Substitutions in a minibinder against a Corynebacterium methyltransferase domain-containing protein

The target is a methyltransferase domain-containing protein from Corynebacterium.

Target sequence: MITSWTEVTDRNPDHSRNYIARWENFEAQGRDIDGEARLVDAMASDGARILDAGSGTGRLAGYLAARNTDLAATGRPRNLQLTGVDLDPVLVNYARGRYPGVDWHVGDLSVDAEVPVGPFDLIVSAGNVLAFIPDPAHRDALGVLKTRLAPGGRLLVGFGLGRGRSRDVFEDDAAAVGLQVTQAYSSWDLRPCEEDAGFLVAVLATTQEAAQ

Starting binder sequence: MKEPKEITVKSKKEKGKEYIIFIDKNGYFYVFQPIYDLFLFDSKELDELVEFLKKHGAEEAIEEIKKAVQ

Predicted complex (target, then binder):
């Protein structure tokens, strides 16, 4: 049972802070909080324009911004151009304070005017963002993100299966807006997508480019 | 100052799944699934949490949760 993010924050004013605290506690415990970001880092060419769509606490794009800084000191800079957008202004305000070096925005992915214009070489939507967008806005969000892809650009999406958004419904919505899944995995470390997989990590391209 | 206790439990029904259960300062019960970065549940109703945990093979956490709410 997945309720929209807005519905939860409306009834519990501490929800966004509970989410922040969850990730801060993981970090304090020494848990790995950067698996998604390492995949994005590996996929991105130097100078890539990257949108963290549904950026949450900002930890993904924040990791990449640290890569820019750390490698600039070594003389081999990544020069990644980082943009983040999230619906929740509490989360965005936290990300701005915690992770400089990213262009942070508050915006609803399903509302074209609220999403940074791009273009982007890579768009990542981690953390079940697309599972929180109720129908019919889910297809709208995929459509907006599709329009933000640079030529040759890719969309990387991760969300839990079996509790809200099925893979078939996701793929139908993607196809309807001109996106096609080109690779699918069950985890951010690229494990195979088996029949009983509980999570999907998908790489998408425009339908025209996927045929190439 | 002190956050409510959190309980980590592995599902007996869902292989490889781990749940973190906590109660926030407003009395909301949460179930978070770290591998998916996902809140699966939030409610003020203990009975709803108990049903959720049984459904997901995490009922061994129920006694500790009941003690936490007195």
């Amino acid at each position: 049972m997945i309720t929209s993010w807005t519905e939860v924050t409306d009834r519990n004013p501490d929800h966004s802070r509970n989410y922040i605290a969850r990730w801060e506690n993981f970090e304090a415990q020494g848990r790995d909080i950067d698996g998604e970001a390492r995949l994005v880092d590996a996929m991105a060419s130097d100078g890539a324009r990257i949108l963290d769509a549904g950026s949450g606490t900002g930890r993904l794009a924040g990791y990449l911004a640290a890569r820019n800084t750390d490698l600039a000191a070594t003389g081999r800079p990544r020069n990644l151009q980082l943009t983040g957008v999230d619906l929740d202004p509490v989360l965005v305000n936290y990300a701005r304070g915690r992770y400089p070096g990213v262009d942070w925005h508050v915006g609803d992915l399903s509302v074209d005017a609220e999403v940074p214009v791009g273009p982007f070489d890579l768009i990542v939507s981690a953390g079940n963002v697309l599972a929180f967008i109720p129908d019919p806005a889910h297809r709208d969000a995929l459509g907006v993100l599709k329009t933000r892809l640079a030529p040759g650009g890719r969309l990387l999406v991760g969300f839990g299966l079996g509790r809200g958004r099925s893979r078939d419904v996701f793929e139908d919505d993607a196809a309807a807006v001109g996106l096609q899944v080109t690779q699918a995995y069950s985890s951010w470390d690229l494990r195979p997508c088996e029949e009983d997989a509980g999570f999907l990590v998908a790489v998408l391209a425009t339908t025209q480019e996927a045929a190439q | 100052m002190k956050e409510p206790k959190e309980i980590t439990v592995k599902s007996k029904k869902e292989k490889g799944k781990e749940y973190i259960i906590f109660i926030d300062k407003n009395g909301y019960f949460y179930v978070f699934q770290p591998i998916y970065d996902l809140f699966l549940f939030d409610s003020k109703e203990l009975d709803e949490l108990v049903e959720f945990l049984k459904k997901h093979g995490a009922e061994e956490a129920i006694e500790e949760i009941k003690k936490a709410v007195q």

All structures and outcomes described here are computed, so they are plausible predictions that no measurement has confirmed.

1. Ile20→Val + Asp24→Glu, both in the binder's second strand, is predicted to weaken binding. In the starting design, Ile20 rests against target Phe26, while Asp24 hydrogen-bonds to target Asn12 and Asn18, close to the like charge of target Asp14. A longer glutamate may fit this polar spot poorly, but the candidate cannot be placed reliably on the target. The starting sequence remains the working design.

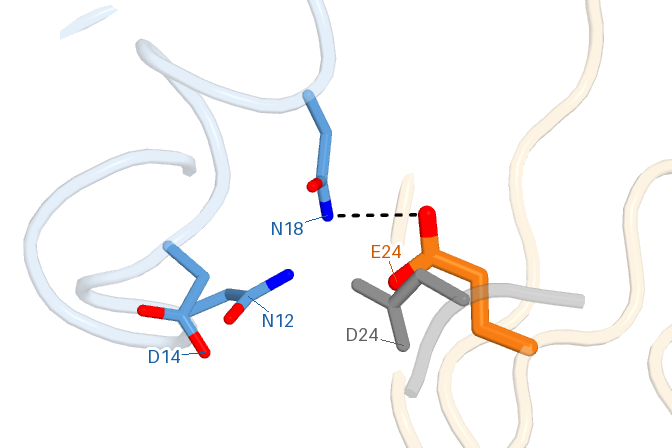
Asp24→Glu near target Asn12, Asp14 and Asn18, with the old side chain gray, the new one orange and target residues blue. Here and below, any dashes link polar atoms that lie close in one sampled model; only those that persist from model to model count as bonds in the text.

2. With Pro4→Thr + Glu48→Lys, predicted affinity falls sharply. Neither binder residue, Pro4 in a loop or Glu48 in the first helix, touches the target consistently, and the candidate's placement is uncertain. The contacts do not explain this loss.

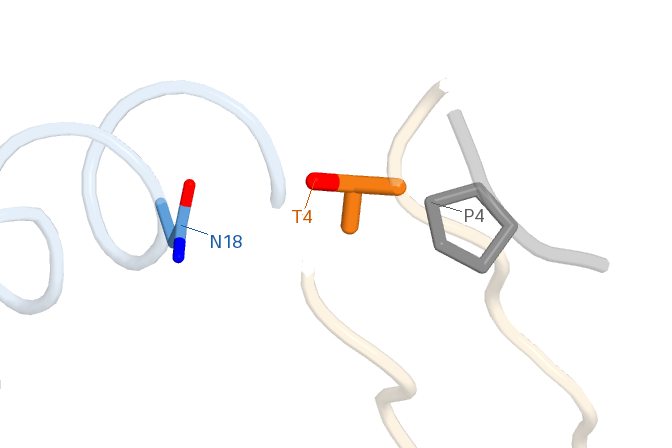
Pro4→Thr, shown with target Asn18.

3. Ile20→Val + Ser43→Pro + Glu48→Lys is predicted to bind much more tightly. Val20 still meets target Phe26, loop residue Pro43 makes no lasting contact, and Lys48 only grazes target Met1. The binder shifts, however: its Glu6 gains a hydrogen bond to target Gln29, Tyr28 reaches target Ile2, and Ile35 replaces Pro34 against target Phe26. Binder Glu14 loses its salt bridge to target Arg163. Proline may stiffen the loop in a useful shape, though its effect is not isolated. This candidate becomes the working design.

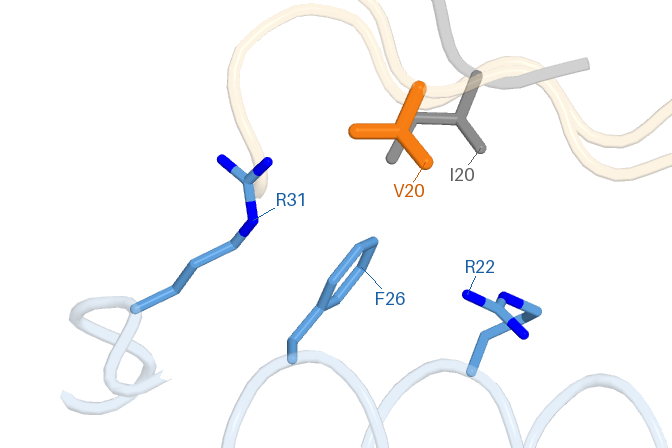
Ile20→Val with target Arg22, Phe26 and Arg31.

4. Tyr28→Gly + Pro34→Asn is predicted to be deleterious. Tyr28, in the binder's third strand, lies against target Ile2, Val8, Arg11 and Asn12, and glycine gives up all of this packing. Loop position 34 has no stable contact before or after, so the missing ring is the likelier cause.

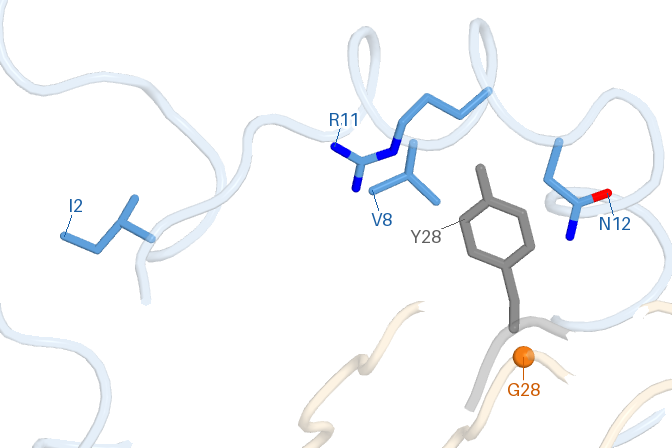
Tyr28→Gly with target Ile2, Val8, Arg11 and Asn12.

5. Pro4→Thr + Asp24→Glu + Val69→Ile is predicted to bind far more weakly, and no dependable complex emerges. Of the replaced residues, only Asp24 engages the target, through hydrogen bonds to its Asn12 and Asn18. Glutamate keeps the charge, but its extra carbon may misalign those bonds.

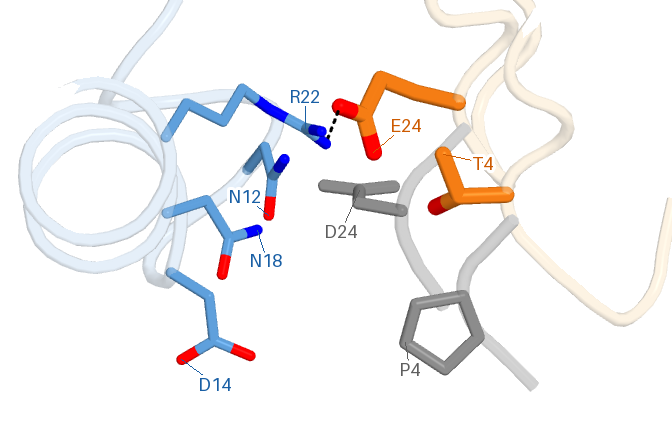
Asp24→Glu and Pro4→Thr with target Asn12, Asp14, Asn18 and Arg22.

6. Predicted affinity falls steeply with Phe22→Asp + Asp24→Glu + Asn26→Asp. In the working design, Phe22 of the second strand leans on target Asn18 and Arg22, and loop residue Asn26 hydrogen-bonds to target Asn12 and Asp14. The new contacts are uncertain, but removing a ring while clustering acids near target Asp14 plausibly trades packing for repulsion.

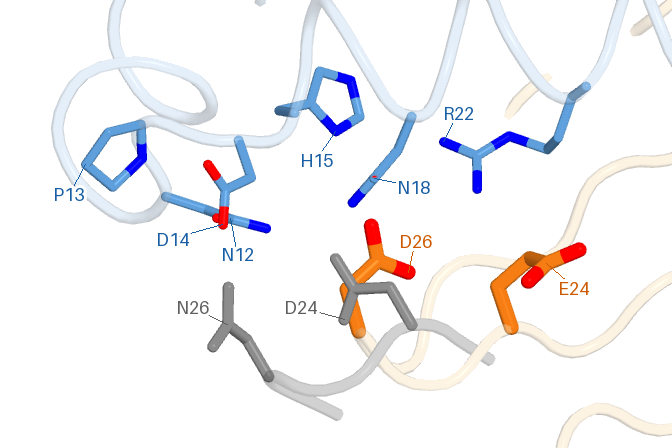
Asn26→Asp and Asp24→Glu with target Asn12, Asp14, His15 and Asn18.

7. Pro4→Thr + Phe22→Asp + Asp24→Glu is predicted to weaken binding greatly. Binder Asn26 is intact this time, yet the model again finds no convincing placement. An aspartate could in principle pair with target Arg22, but nothing here suggests that it makes up for the flat surface of binder Phe22.

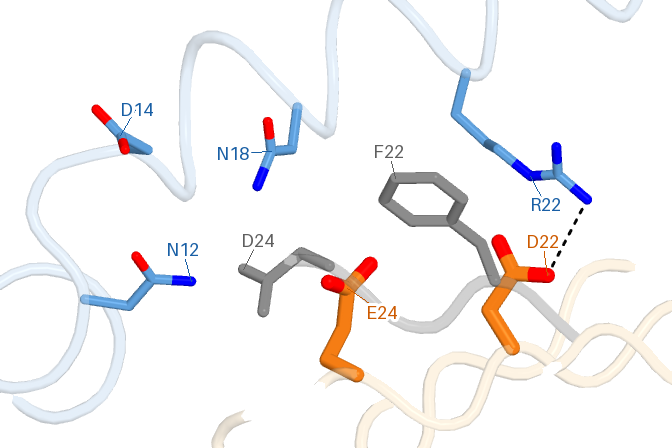
Asp24→Glu and Phe22→Asp with target Asn12, Asp14, Asn18 and Arg22.

8. Phe22→Asp + Asp24→Glu + Tyr28→Gly is predicted to be strongly deleterious. The original side chains together cover target Val8, Arg11, Asn12, Asn18 and Arg22. Stripping both rings while altering the acid between them probably leaves too little grip, although the candidate's own contacts cannot be assigned.

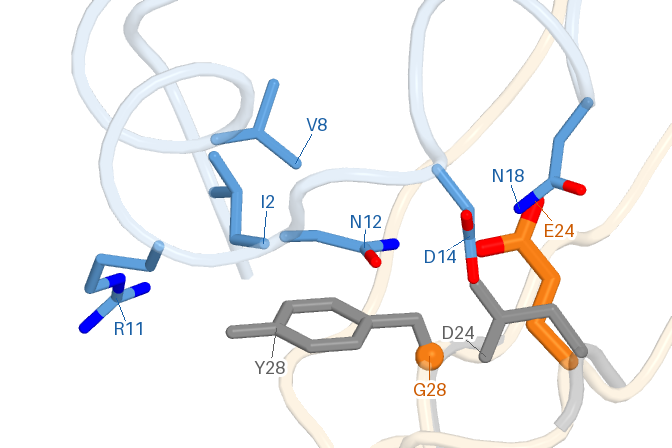
Asp24→Glu and Tyr28→Gly, overlaid on the working design's pose, with target Ile2, Arg11, Asn12 and Asn18.

9. The candidate with Lys5→Phe + Ile35→Met + Tyr36→Lys is predicted to bind more weakly. Tyr36, in the binder's fourth strand, hydrogen-bonds to the backbone of target Asp32 and Gly35 and sits against target Glu36 and Trp188. Lysine instead touches target Phe199 as the binder shifts. In the adjoining loop, Met35 exchanges isoleucine's contacts with target Trp23, Phe26 and Arg31 for Gly35 and Trp188. Position 5 stays out of steady contact, so the loss likely arises at 35, 36 or both.

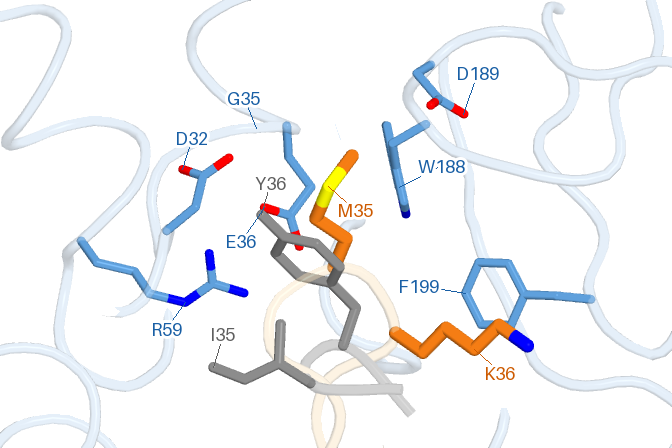
Tyr36→Lys and Ile35→Met with target Asp32, Gly35, Glu36, Trp188 and Phe199.

10. With Asn26→Asp + Pro43→Ser, predicted affinity falls a long way, and the bound arrangement becomes unclear. Asn26 hydrogen-bonds to target Asn12 and Asp14, whereas aspartate lacks the amide donor and could repel Asp14. The return to serine at binder position 43 may also contribute.

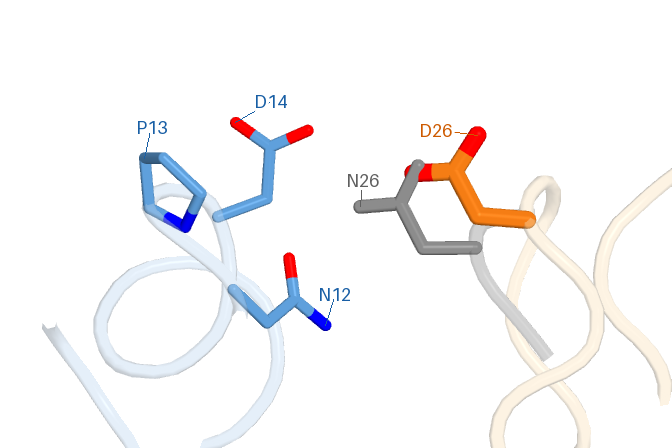
Asn26→Asp with target Asn12, Pro13 and Asp14.

11. Tyr30→His + Ile35→Val is predicted to bind much more weakly. Tyr30, in the third strand, hydrogen-bonds to target Asn12, His15 and Asn18, while Ile35 nestles against target Trp23, Phe26 and Arg31. The shorter replacements may fit these sites less well, but with no trustworthy complex, the cause remains open.

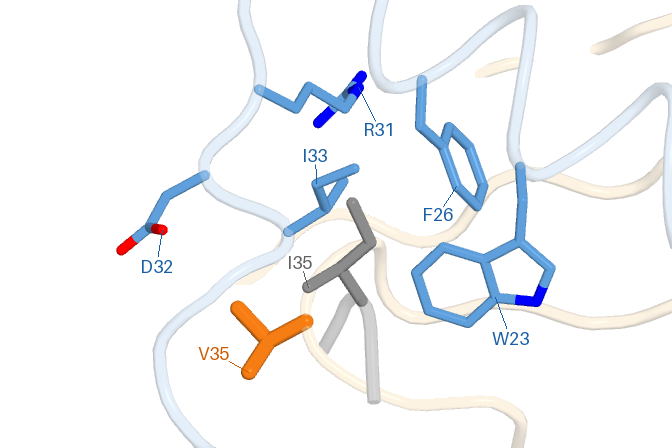
Ile35→Val, overlaid on the working design's pose, with target Trp23, Phe26 and Arg31.

12. Pro4→Thr + Pro34→Asn is predicted to strengthen binding. Neither loop position holds a target contact before or after. Elsewhere, binder Tyr36 gains packing with target Trp23 and loses it with Trp188, which does not readily explain the gain. Both substitutions appeared in earlier losing candidates, a reminder that a combined result says little about each member. Both enter the working design.

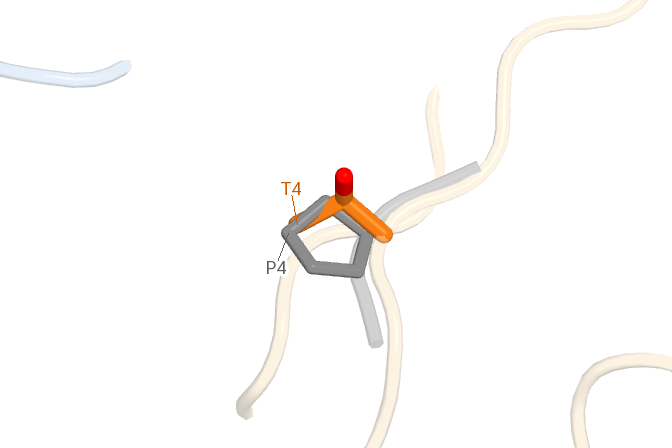
Pro4→Thr, with no target residue near enough to draw.

13. Thr8→Glu + Phe22→Trp + Leu40→Phe is predicted to be deleterious. Glu8, in the first strand, adds a salt bridge to target Arg31, and Trp22 retains contact with target Asn18 and Arg22. In the fourth strand, however, Phe40 loses leucine's packing with target Phe132 and its backbone hydrogen bond to the backbone of target Ile2. The bulkier ring may push the chains apart, outweighing the new charge pair.

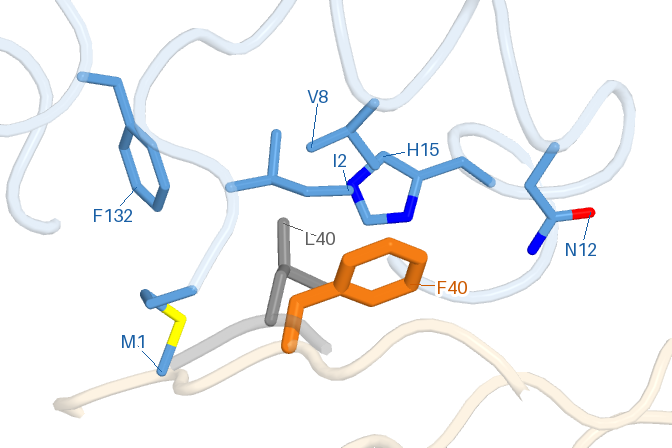
Leu40→Phe with target Ile2, Val8, His15 and Phe132.

14. Asn26→Asp + Tyr28→Phe + Ile35→Met is predicted to weaken binding severely, leaving no well-defined complex. Asp26 would again face the negative charge of target Asp14. Phe28 lacks the hydroxyl with which tyrosine presumably bonds to the backbone of target Arg11, and Met35 replaces a branched side chain lying on target Phe26 and Arg31. Any of these could matter.

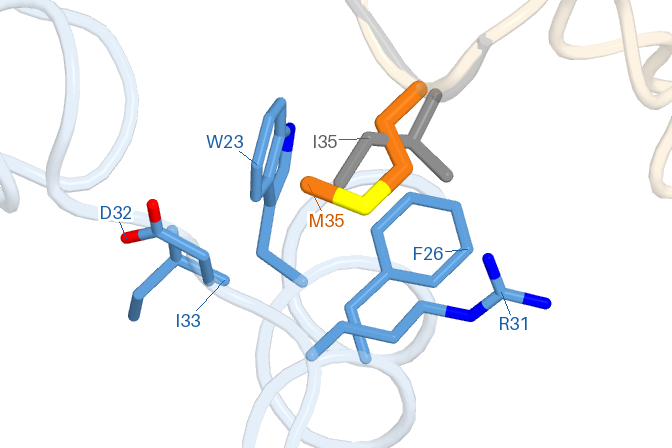
Ile35→Met with target Trp23, Phe26, Arg31 and Ile33.

15. Predicted affinity rises with Phe22→Tyr + Tyr30→Ser + Gln33→Glu. Tyr22 stays on target Arg22, trades target Asn18 for Phe26, and adds a hydrogen bond to target Asn25. Ser30 gives up bonds to target Asn12, His15 and Asn18 and instead bonds to target Arg22. Position 33 has no regular partner either way. Binder Phe32 now reaches target Tyr19 and Trp23, suggesting that the strands settle more snugly on the target helix. All three substitutions are carried forward.

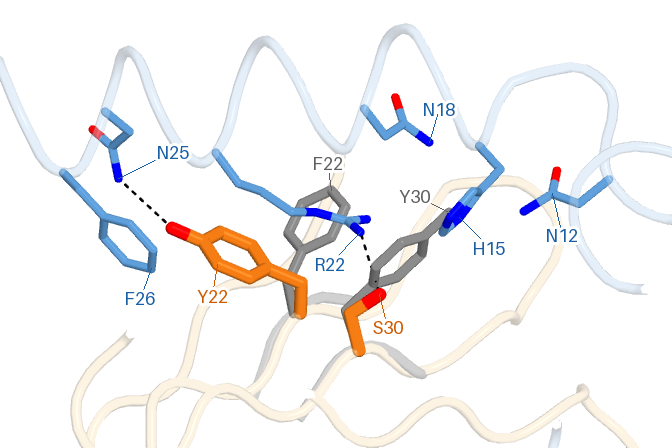
Tyr30→Ser and Phe22→Tyr with target His15, Asn18, Arg22, Asn25 and Phe26.

16. Ser30→Tyr + Tyr36→Glu is predicted to bind more weakly than the new working design. Tyr30 regains target His15 and Asn18, but binder Phe32 loses target Tyr19 and Trp23. Glu36 keeps only a backbone hydrogen bond to target Asn128, forfeiting tyrosine's packing and other bonds. Lost aromatic contact at both sites may account for the result.

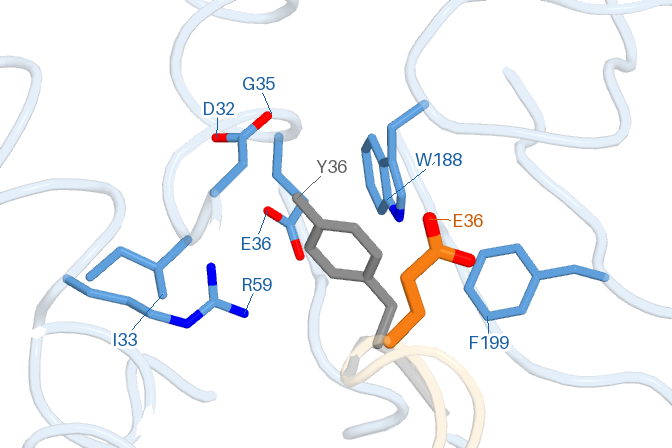
Tyr36→Glu with target Asp32, Gly35, Glu36 and Trp188.

17. Tyr22→Thr + Phe32→Gln + Glu45→Met is predicted to be highly deleterious. Thr22 merely brushes target Arg22. Third-strand Gln32 hydrogen-bonds to that arginine and still touches target Phe26, but loses target Tyr19 and Trp23. Loop residue Met45 rests on target Met1, where glutamate bonded to the backbone. Smaller polar groups seem a poor exchange for rings on this aromatic face.

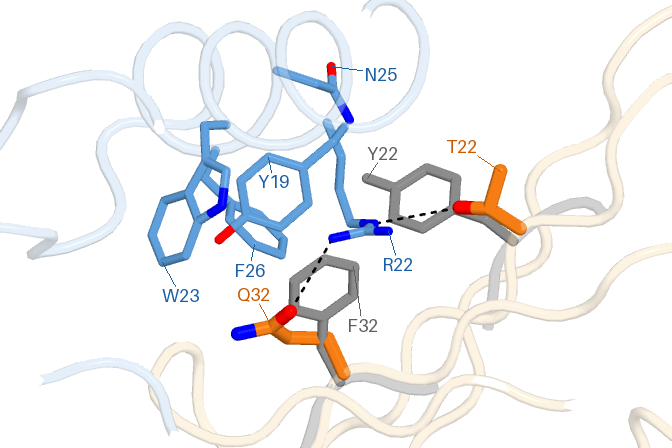
Phe32→Gln and Tyr22→Thr with target Tyr19, Arg22, Trp23, Asn25 and Phe26.

18. With Tyr22→Phe + Tyr36→Glu + Phe41→Tyr, predicted affinity falls sharply. Phe22 keeps its packing but loses the hydrogen bond to target Asn25. Binder Glu36 drops tyrosine's bonds, touches target Phe199 and sits near the target's own Glu36, where repulsion is likely. Fourth-strand Tyr41 loses phenylalanine's contact with target Met1. Each change may share in the loss.

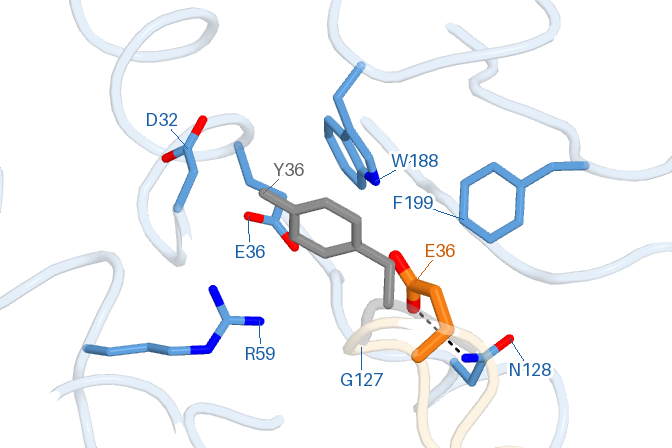
Tyr36→Glu with target Asp32, Glu36, Asn128, Trp188 and Phe199.

The best design is candidate 15, which is predicted to bind much more tightly than the start. It carries Pro4→Thr + Ile20→Val + Phe22→Tyr + Tyr30→Ser + Gln33→Glu + Pro34→Asn + Ser43→Pro + Glu48→Lys.

Final binder sequence: MKETKEITVKSKKEKGKEYVIYIDKNGYFSVFENIYDLFLFDPKELDKLVEFLKKHGAEEAIEEIKKAVQ

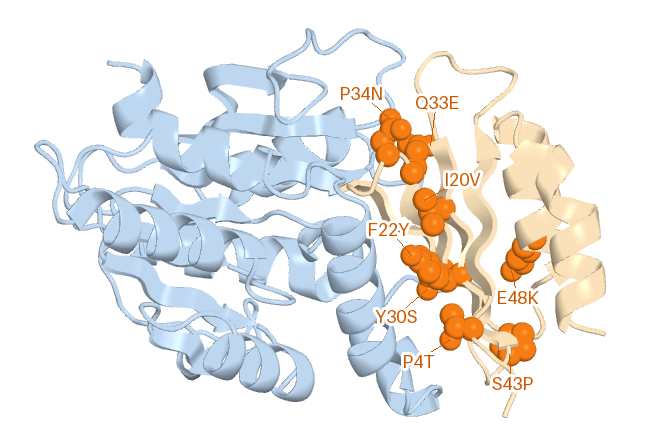
The whole final complex, with the target pale blue, the binder pale orange and side chains that differ from the start as orange spheres.

Because every candidate combines substitutions, the preferences at single positions are inferences. The predictions favor covering the target's Tyr19, Trp23 and Phe26 with nonpolar surface, supplied by binder Val20, Tyr22, Phe32 and Ile35. Alongside Tyr22, whose hydroxyl can reach target Asn25, a small serine suits position 30. Around target Asn12, Asp14 and Asn18, they favor a short acid at binder position 24 and a neutral amide at 26, with Tyr28 packing nearby. In the fourth strand, they favor Tyr36 for both packing and hydrogen bonding, and Leu40 for its backbone pairing with target Ile2.

The predictions disfavor candidates that add acids at binder positions 22, 26 or 36, lengthen Asp24, enlarge Leu40, replace Ile35, or remove the rings at 22, 28, 32 or 36. Loop positions 4, 34 and 43 are also worth exploring, since changes there accompany predicted gains without making steady contact with the target.